# Designing a minibinder against a cyanobacterial transposase protein

The target is a transposase IS204/IS1001/IS1096/IS1165 zinc-finger domain-containing protein from Cyanophyceae, possibly just one domain of it.

Target sequence: MASTRELKILTQLLNLEGIKVISFRQYKGLGIILQIESVSNESICPRCGIKTRQLHQNHKYIIKDLPWGEQQVFLEINKRQFKCKKCQKPFTEDLYFVAKRRKYTKRLANKTVKELLKSDIQTIAIKGNLTTGEIEKMLQDASRENTD

The starting design is a helical minibinder of 78 residues: DAAAELDRMAAKAVAMMKGGGSPEEAREFVRELAPKVEEYKKAVADASDDDDDDDDAEELKSILFLLLLIYGRFLQLL

Co-folded model of the target and the binder:
């Protein structure tokens, strides 16, 4: 069982606004999986702009984050679907720290792209425990953000 | 004691991550952390030589684990 001290320190080290660590587990040779959740129990409907707390369902989601030294870091979250009070249609919460439609954090993607200025894709894939396909998608996403 | 030292190290790391430190302060903090990590590695190794699964050995392993995470997470900020 994770101690209150461990969870507090992990939440602080994770440093994601509005996110707390509620448990963790270690994998020998892989790193650490942080079970996280949002501190907020509400979300904003993308269609209406109305806040809702009405849960519809959720799905487990595993996200790669920046490693902590030699520890690979994965984030496990029950990604929530809410039901809008006004339009009565479900929507999935937007996780601000995750690259859109990807299973890695924006900060992992950003650092990976910067490292490609100094190294090759194969070296970065091995060091970061990433597939070359993931790195290529990070590059594609970065190109869209930087193009006219 | 060890737990209090960990709490102080964690608080300092967090303050720097939130924009409270200069590059020189960050480098000095890393220099401070490195010998502490080695100190706890030795303490854990010494405790493992005992025929034990006692709470003291497990607490030392937990402290070392968290110190290694602070060290690693903090290096990413440099």
């Amino acid at each position: 069982m994770a101690s209150t001290r461990e969870l507090k320190i992990l939440t602080q080290l994770l440093n994601l606004e509005g996110i707390k660590v509620i448990s963790f587990r270690q994998y020998k040779g892989l790193g650490i999986i942080l079970q996280i959740e949002s501190v907020s129990n509400e979300s904003i409907c993308p269609r209406c702009g109305i806040k809702t707390r009405q849960l519809h369902q959720n799905h487990k989601y595993i996200i790669k984050d920046l490693p902590w030294g030699e520890q690979q870091v994965f984030l496990e979250i029950n990604k929530r679907q809410f039901k809008c009070k006004k339009c009565q249609k479900p929507f999935t919460e937007d996780l601000y720290f995750v690259a859109k439609r990807r299973k890695y954090t924006k900060r992992l993607a950003n650092k990976t792209v910067k490292e490609l200025l100094k190294s090759d894709i194969q070296t970065i894939a091995i060091k970061g425990n990433l597939t070359t396909g993931e790195i290529e998608k990070m590059l594609q996403d970065a190109s869209r953000e930087n193009t006219d | 004691d060890a737990a209090a030292e960990l709490d102080r190290m964690a608080a300092k790391a967090v303050a720097m991550m939130k924009g409270g430190g200069s590059p020189e302060e960050a480098r000095e903090f890393v220099r401070e952390l490195a010998p502490k990590v080695e100190e706890y590695k030795k303490a854990v190794a010494d405790a493992s030589d005992d025929d034990d699964d006692d709470d003291d050995a497990e607490e030392l392993k937990s402290i070392l684990f968290l110190l290694l995470l602070i060290y690693g997470r903090f290096l990413q900020l440099l």

On the target, the site combines helical residues (R5, E6, I9, L10, Q12, L13, L14, R107, K111), strand residues (F24, Q26, I32) and loops (N15, L66 to G69, Q71). From here on, target residues are marked "target", and all others belong to the binder.

Nothing here was measured: all structures and effects on binding are computed. Each trial mutates the running best and is compared with it.

## Helix 1 and the middle of helix 3

Q: Trial 1 is A3E+A26I. A3 grazes target R5, while A26, in helix 2, has no steady target contact. What happens?

A: Predicted binding is stronger, and both mutations enter the running best. E3 still only grazes target R5, and I26 makes no contact. A glutamate near an arginine may help electrostatically, but neither mutation is tested alone.

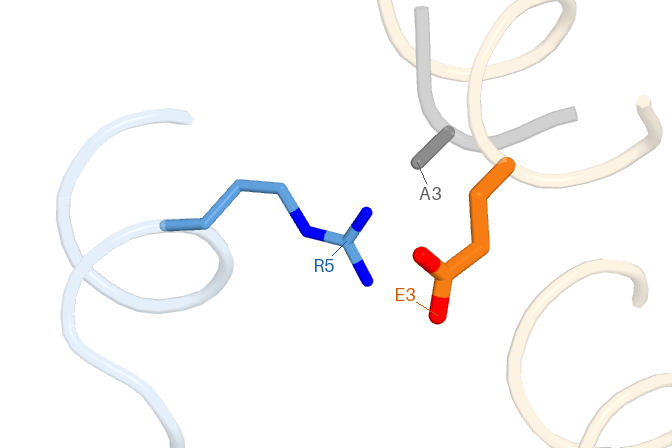
A3E beside target R5, with the old side chain gray, the new one orange and target residues blue. Only one of the repeated predictions is pictured each time, with dashes for its possible hydrogen bonds; the description keeps to bonds found in a majority of the models.

Q: L6 brushes target R5, A10 rests on target I9, L66 on target E6, and L69 on target I32, W68 and Q71. How does trial 2, L6I+A10L+L66F+L69Y, fare?

A: It is a large predicted loss, with no reliable pose. Three side chains grow at once, which may overcrowd the interface.

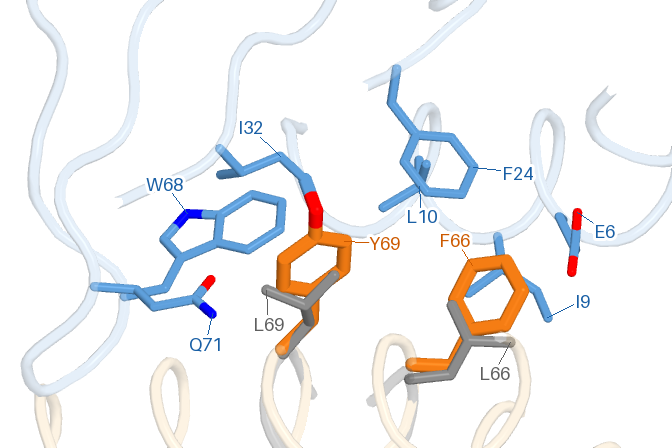
L69Y and L66F with target E6, I9, I32, W68 and Q71.

Q: Trial 3 tries A10K+M17R+F65M+G72K. A10 touches target I9, M17 target L13 and N15, and F65 target F24, Q26 and I32. G72 forms a backbone hydrogen bond with target G69. What follows?

A: The set is computed to be very unfavorable, and the binder cannot be placed confidently. New positive charges along a largely nonpolar surface are a plausible cause.

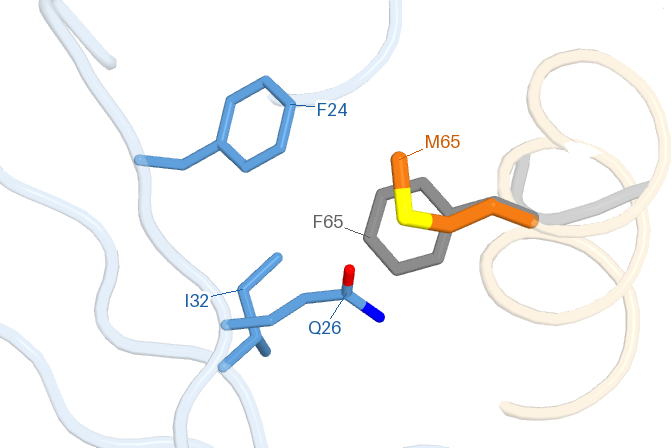
F65M, overlaid on the earlier pose, with target F24, Q26 and I32.

## The edges of the site

Q: Q76 lies against target L66 and hydrogen-bonds to the backbone of target P67, while its own backbone bonds to target K111. What does trial 4, Q76S, do?

A: Predicted binding is about the same, so the running best stands. S76 retains only the bond to target K111, suggesting that the glutamine's side-chain contacts add little.

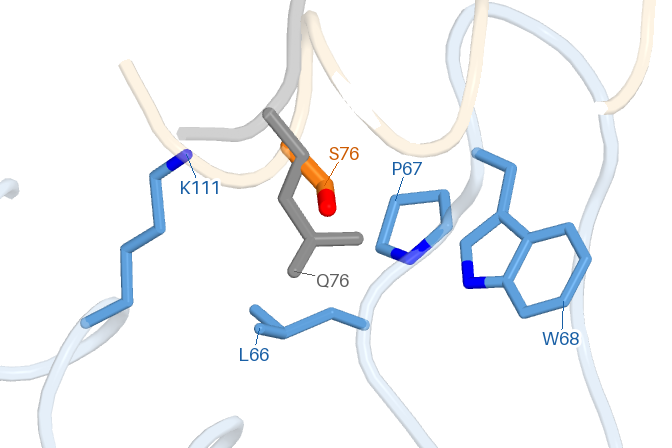
Q76S with target L66, P67, W68 and K111.

Q: Trial 5 is M16Y+M17I. M16 has no steady target contact, and M17 leans on target L13 and N15. How does the interface respond?

A: The modelled interface deteriorates. Y16 finds no partner and I17 keeps the same neighbors, so the contacts leave the result unexplained.

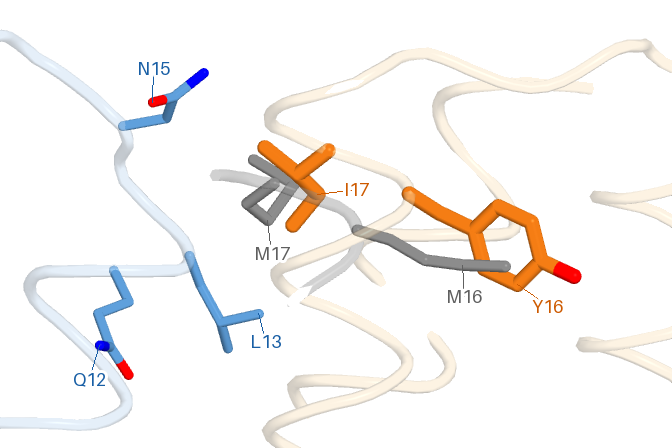
M17I and M16Y near target Q12, L13 and N15.

Q: L69 meets target I32, W68 and Q71, and G72 bonds to target G69. F74 grazes target L13, and Q76 reaches target L66, P67 and K111. What comes of trial 6, L69W+G72Y+F74Y+Q76Y?

A: Predicted binding is far weaker, and no dependable pose emerges. Added bulk may be responsible, perhaps where glycine lets the backbones approach closely.

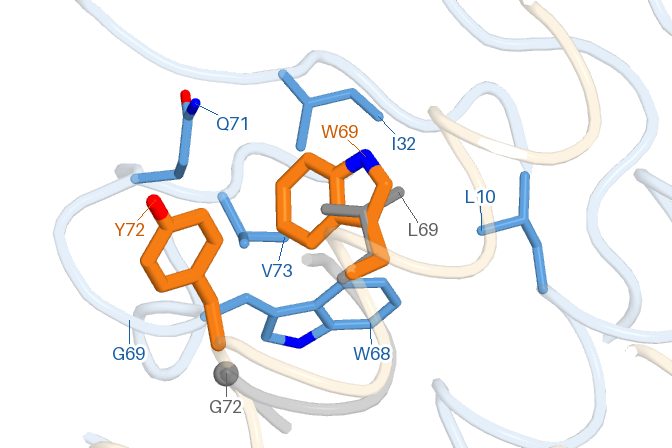
L69W and G72Y with target I32, W68, G69 and Q71.

Q: Trial 7 is A10I+M17Q+L69F+F74Q. The old residues touch, respectively, target I9; target L13 and N15; target I32, W68 and Q71; and, lightly, target L13. What is the result?

A: The result is a large predicted loss, with the pose left uncertain. Crowding at 10 and 69, or added polarity at 17 and 74, could each contribute.

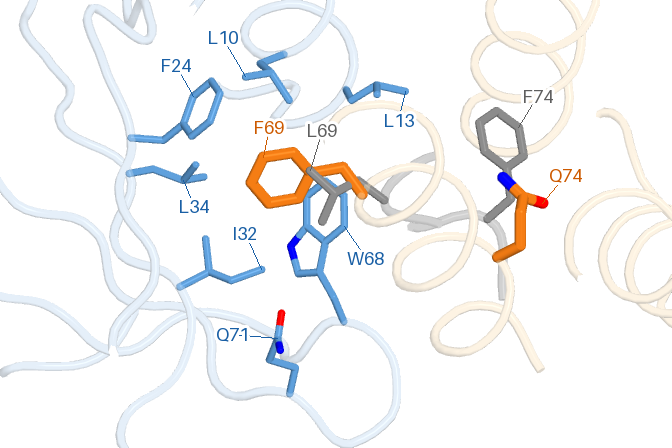
L69F and F74Q with target L13, I32, W68 and Q71.

Q: F74 only skims target L13. What happens when trial 8 makes F74Y alone?

A: The added hydroxyl is computed to be very unfavorable. Y74 has no steady target contact, but losing so light a touch hardly explains this. The phenylalanine may support the binder's own fold.

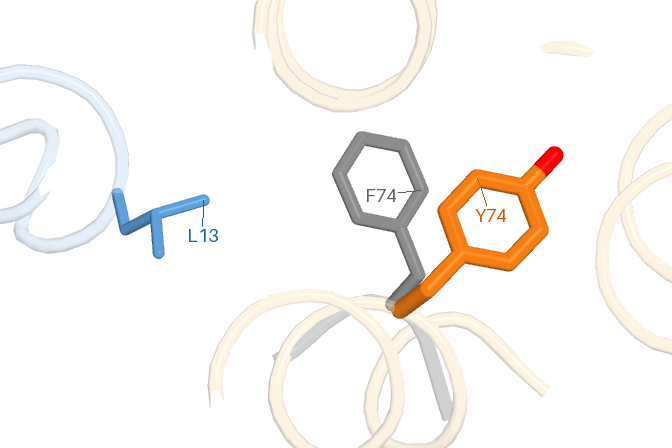
F74Y near target L13.

## Around target R5, E6 and the strands

Q: Trial 9 pairs L6Y+L66A. L6 brushes target R5, and L66 sits against target E6. Which way does it go?

A: Predicted binding hardly changes, and neither mutation is kept. Y6 packs against target R5, while A66 just grazes target R5 and I9. The salt bridge to target R5 passes from D7 to E59, so gains and losses may cancel.

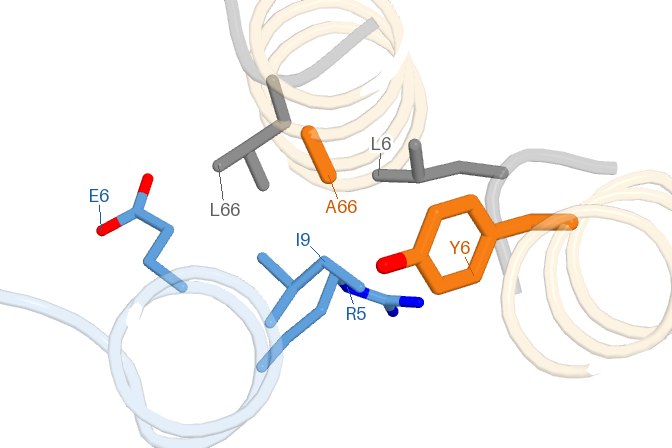
L66A and L6Y with target R5, E6 and I9.

Q: V14 rests on target Q12, and L69 on target I32, W68 and Q71. How does trial 10, V14Q+L69F, compare?

A: The modelled interface deteriorates sharply. Q14 still meets target Q12, but F69 loses target Q71. A rigid ring may fit poorly here, though V14Q could share the blame.

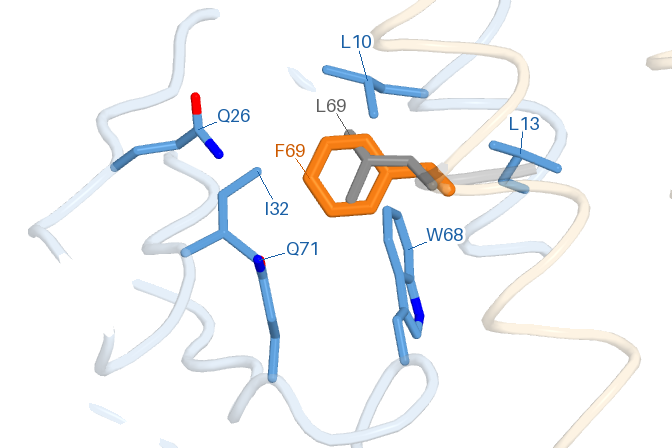
L69F with target I32, W68 and Q71.

Q: Trial 11 is E3G+D7S+V14A+F65E. E3 grazes target R5, D7 forms a salt bridge with it, V14 touches target Q12, and F65 covers target F24, Q26 and I32. What happens?

A: Predicted binding is much weaker. The salt bridge disappears, and E65 loses target Q26 and I32 while bringing its charge close to target E6. Repulsion and lost packing probably both matter.

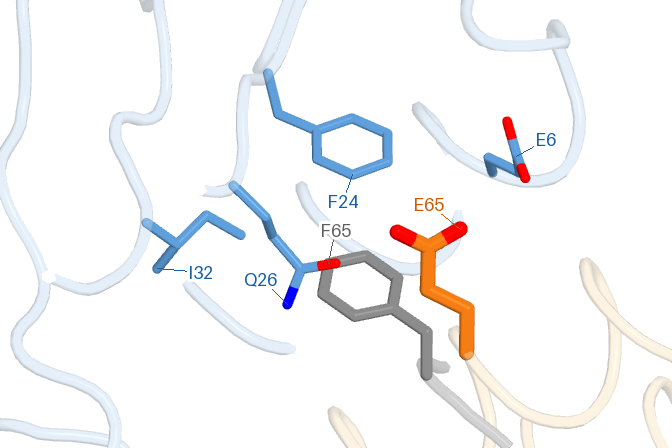
F65E with target E6, F24, Q26 and I32.

## Around target W68

Q: D1 has no steady target contact, and Q76 engages target L66, P67 and K111. What does trial 12, D1S+Q76S, bring?

A: The pair is computed to be about neutral and is set aside. S1 stays free, while S76 touches target W68 and keeps its backbone bond to target K111. Glutamine again seems dispensable.

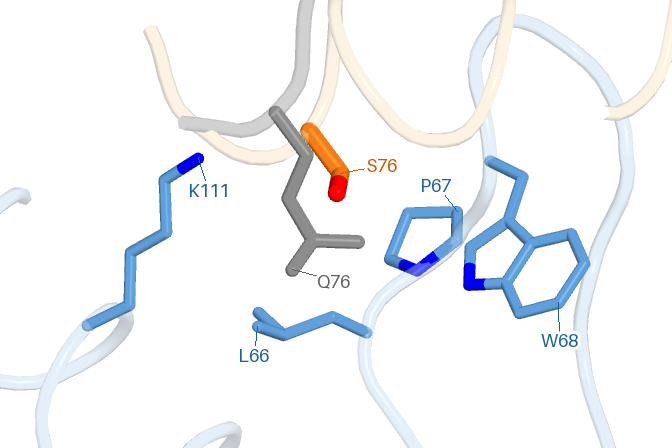
Q76S with target L66, P67, W68 and K111.

Q: Trial 13 changes L69, which contacts target I32, W68 and Q71. How does L69M fare?

A: This is a predicted gain, and M69 joins the running best. It trades target I32 for target L10 while holding target W68 and Q71. F65 now also reaches target L10, and L66 adds target R5 and I9. Methionine's flexible, unbranched chain probably lets the helix settle more snugly.

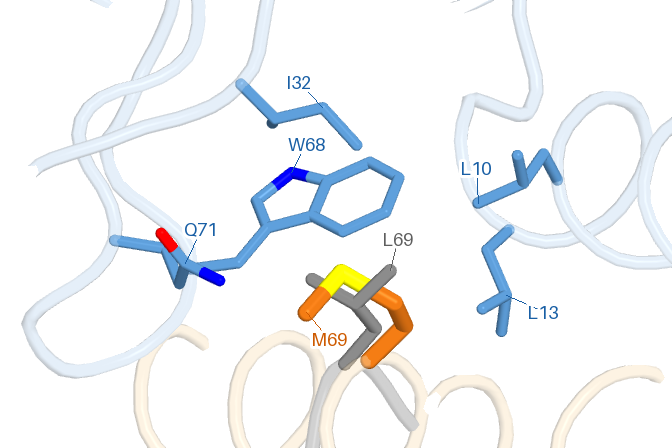
L69M with target L10, I32, W68 and Q71.

Q: E3 now forms a salt bridge with target R5. R73 lies on target L13 and W68 and hydrogen-bonds to the backbone of target L13, close to the like-charged target R107. What does trial 14, E3Y+R73M, do?

A: It produces a large predicted loss. Both new residues keep the packing, but the salt bridge and hydrogen bond vanish. Together these apparently outweigh any relief of repulsion.

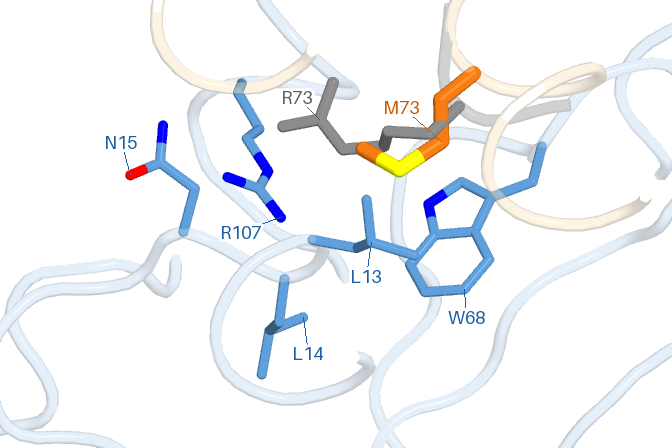
R73M with target L13, W68 and R107.

Q: Trial 15 combines L6F+A43R+E59F+Q76S. L6 now touches target I9, A43 and E59 have no steady target contacts, and Q76 meets target L66, P67 and K111. What is the outcome?

A: The modelled interface improves, and all four mutations are carried forward. F6 grazes target R5 and I9, R43 and F59 make no steady contact, and S76 touches target W68. M17 gains a backbone hydrogen bond to target N15, but the contacts do not show which mutation helps.

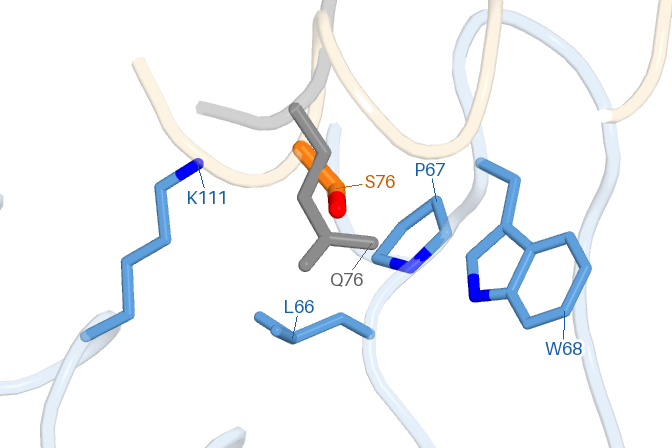
Q76S with target L66, P67, W68 and K111.

Q: L67 has no steady target contact, while S76 touches target W68 and bonds to target K111. What follows from trial 16, L67F+S76Q?

A: Predicted binding is far weaker. Q76 recovers its former contacts, F67 makes none, and M17 loses its bond to target N15. Since glutamine and serine were interchangeable earlier, suspicion falls on L67F, perhaps through disturbed packing within the binder.

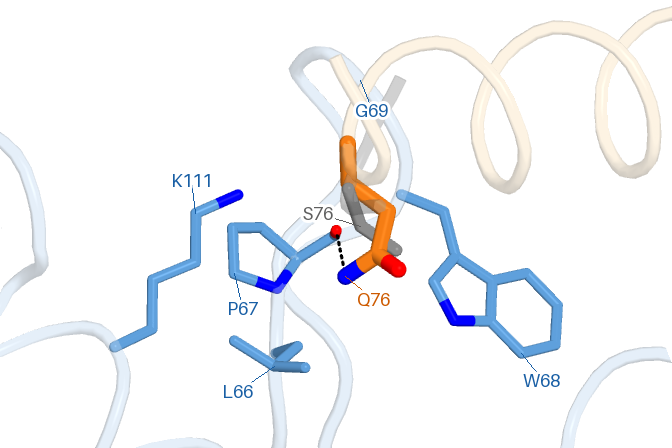
S76Q with target L66, P67, W68 and K111.

## Around target L13 and L10

Q: I70 packs against target L13. What happens in trial 17, I70R?

A: The mutation is computed to be very unfavorable, leaving no trustworthy pose. It probably forces a long, charged side chain into a hydrophobic contact.

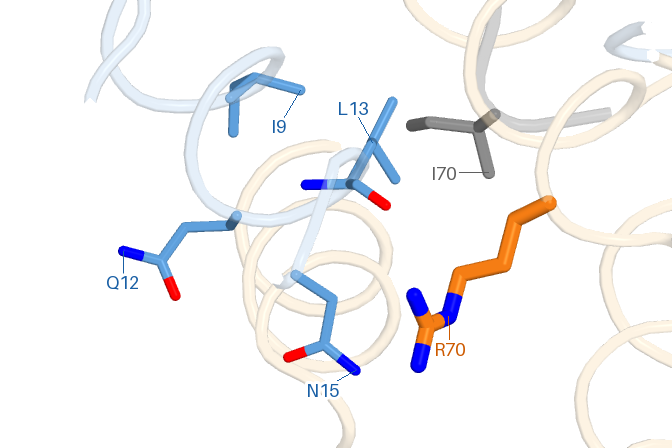
I70R, overlaid on the earlier pose, with target I9, Q12 and L13.

Q: Trial 18 is V14N+M69V+R73K+L78R. V14 touches target Q12, M69 target L10, W68 and Q71, and R73 target L13 and W68, while L78 skims target K111. How does it do?

A: The modelled interface deteriorates greatly. N14 and K73 preserve the old contacts, and R78 has none. V69 keeps target W68 and picks up target L13 but loses target L10 and Q71. Valine may be too short, though its effect is not isolated.

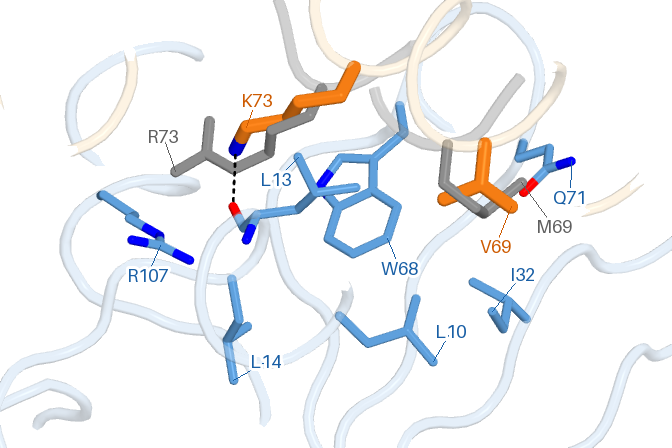
R73K and M69V with target L10, L13, W68 and Q71.

Q: K18 grazes target Q12, and M69 sits among target L10, W68 and Q71. What comes of trial 19, K18G+M69W?

A: A large predicted loss follows. G18 loses contact and the binder adopts a different pose, with W69 against target L30, G31, Q72 and F74. Tryptophan may not fit the original space, and glycine may loosen helix 1.

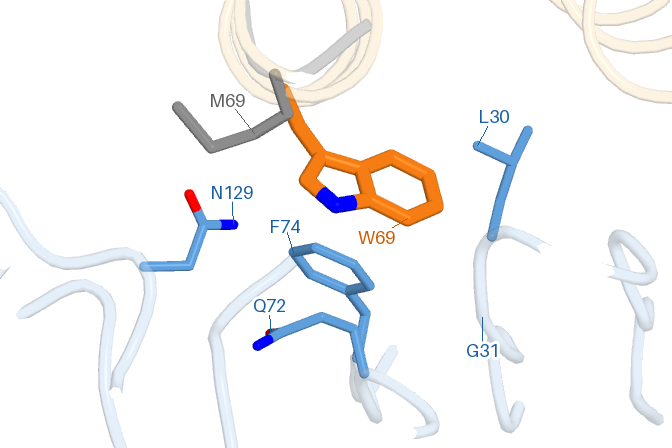
M69W, with the old binder overlaid on the new pose, near target L30, G31, Q72 and F74.

## The whole interface

The best design comes from trial 15 and carries A3E+L6F+A26I+A43R+E59F+L69M+Q76S. Its modelled interface is confident, and its predicted binding is far stronger than that of the starting design.

Final sequence: DAEAEFDRMAAKAVAMMKGGGSPEEIREFVRELAPKVEEYKKRVADASDDDDDDDDAEFLKSILFLLLMIYGRFLSLL

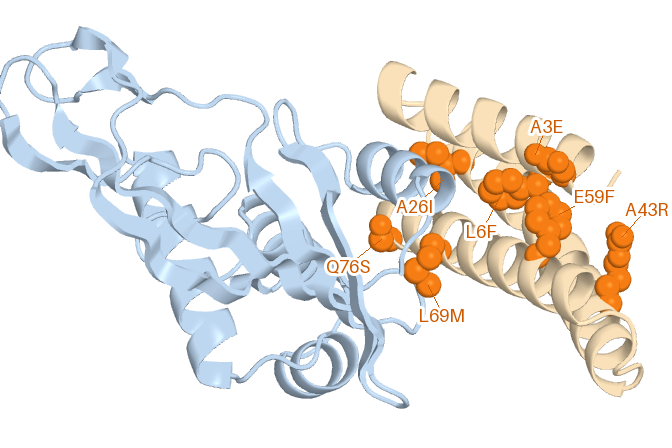
The final complex, with the target pale blue, the binder pale orange and mutated side chains as orange spheres.

## What this target wants

The predictions favor a nonpolar face on helix 3: F65 over target L10, F24 and I32, a flexible methionine at 69 among target L10, W68 and Q71, and I70 against target L13. Helix 1 extends this face with V14 and M17.

Around it, they favor acidic residues at 3 and 7 facing target R5, and a hydrogen-bond donor such as R73 for the backbone of target L13. G72 and S76 bond through their backbones to target G69 and K111, and position 76 tolerates serine or glutamine. These preferences are less certain, as most come from combined mutations.

The clearest changes to avoid are arginine at 70 and tyrosine at 74, each a large predicted loss alone. Aromatic rings at 69, larger residues at 10 or 72, and glutamate at 65 appear only in combinations computed to be very unfavorable, so they also merit caution.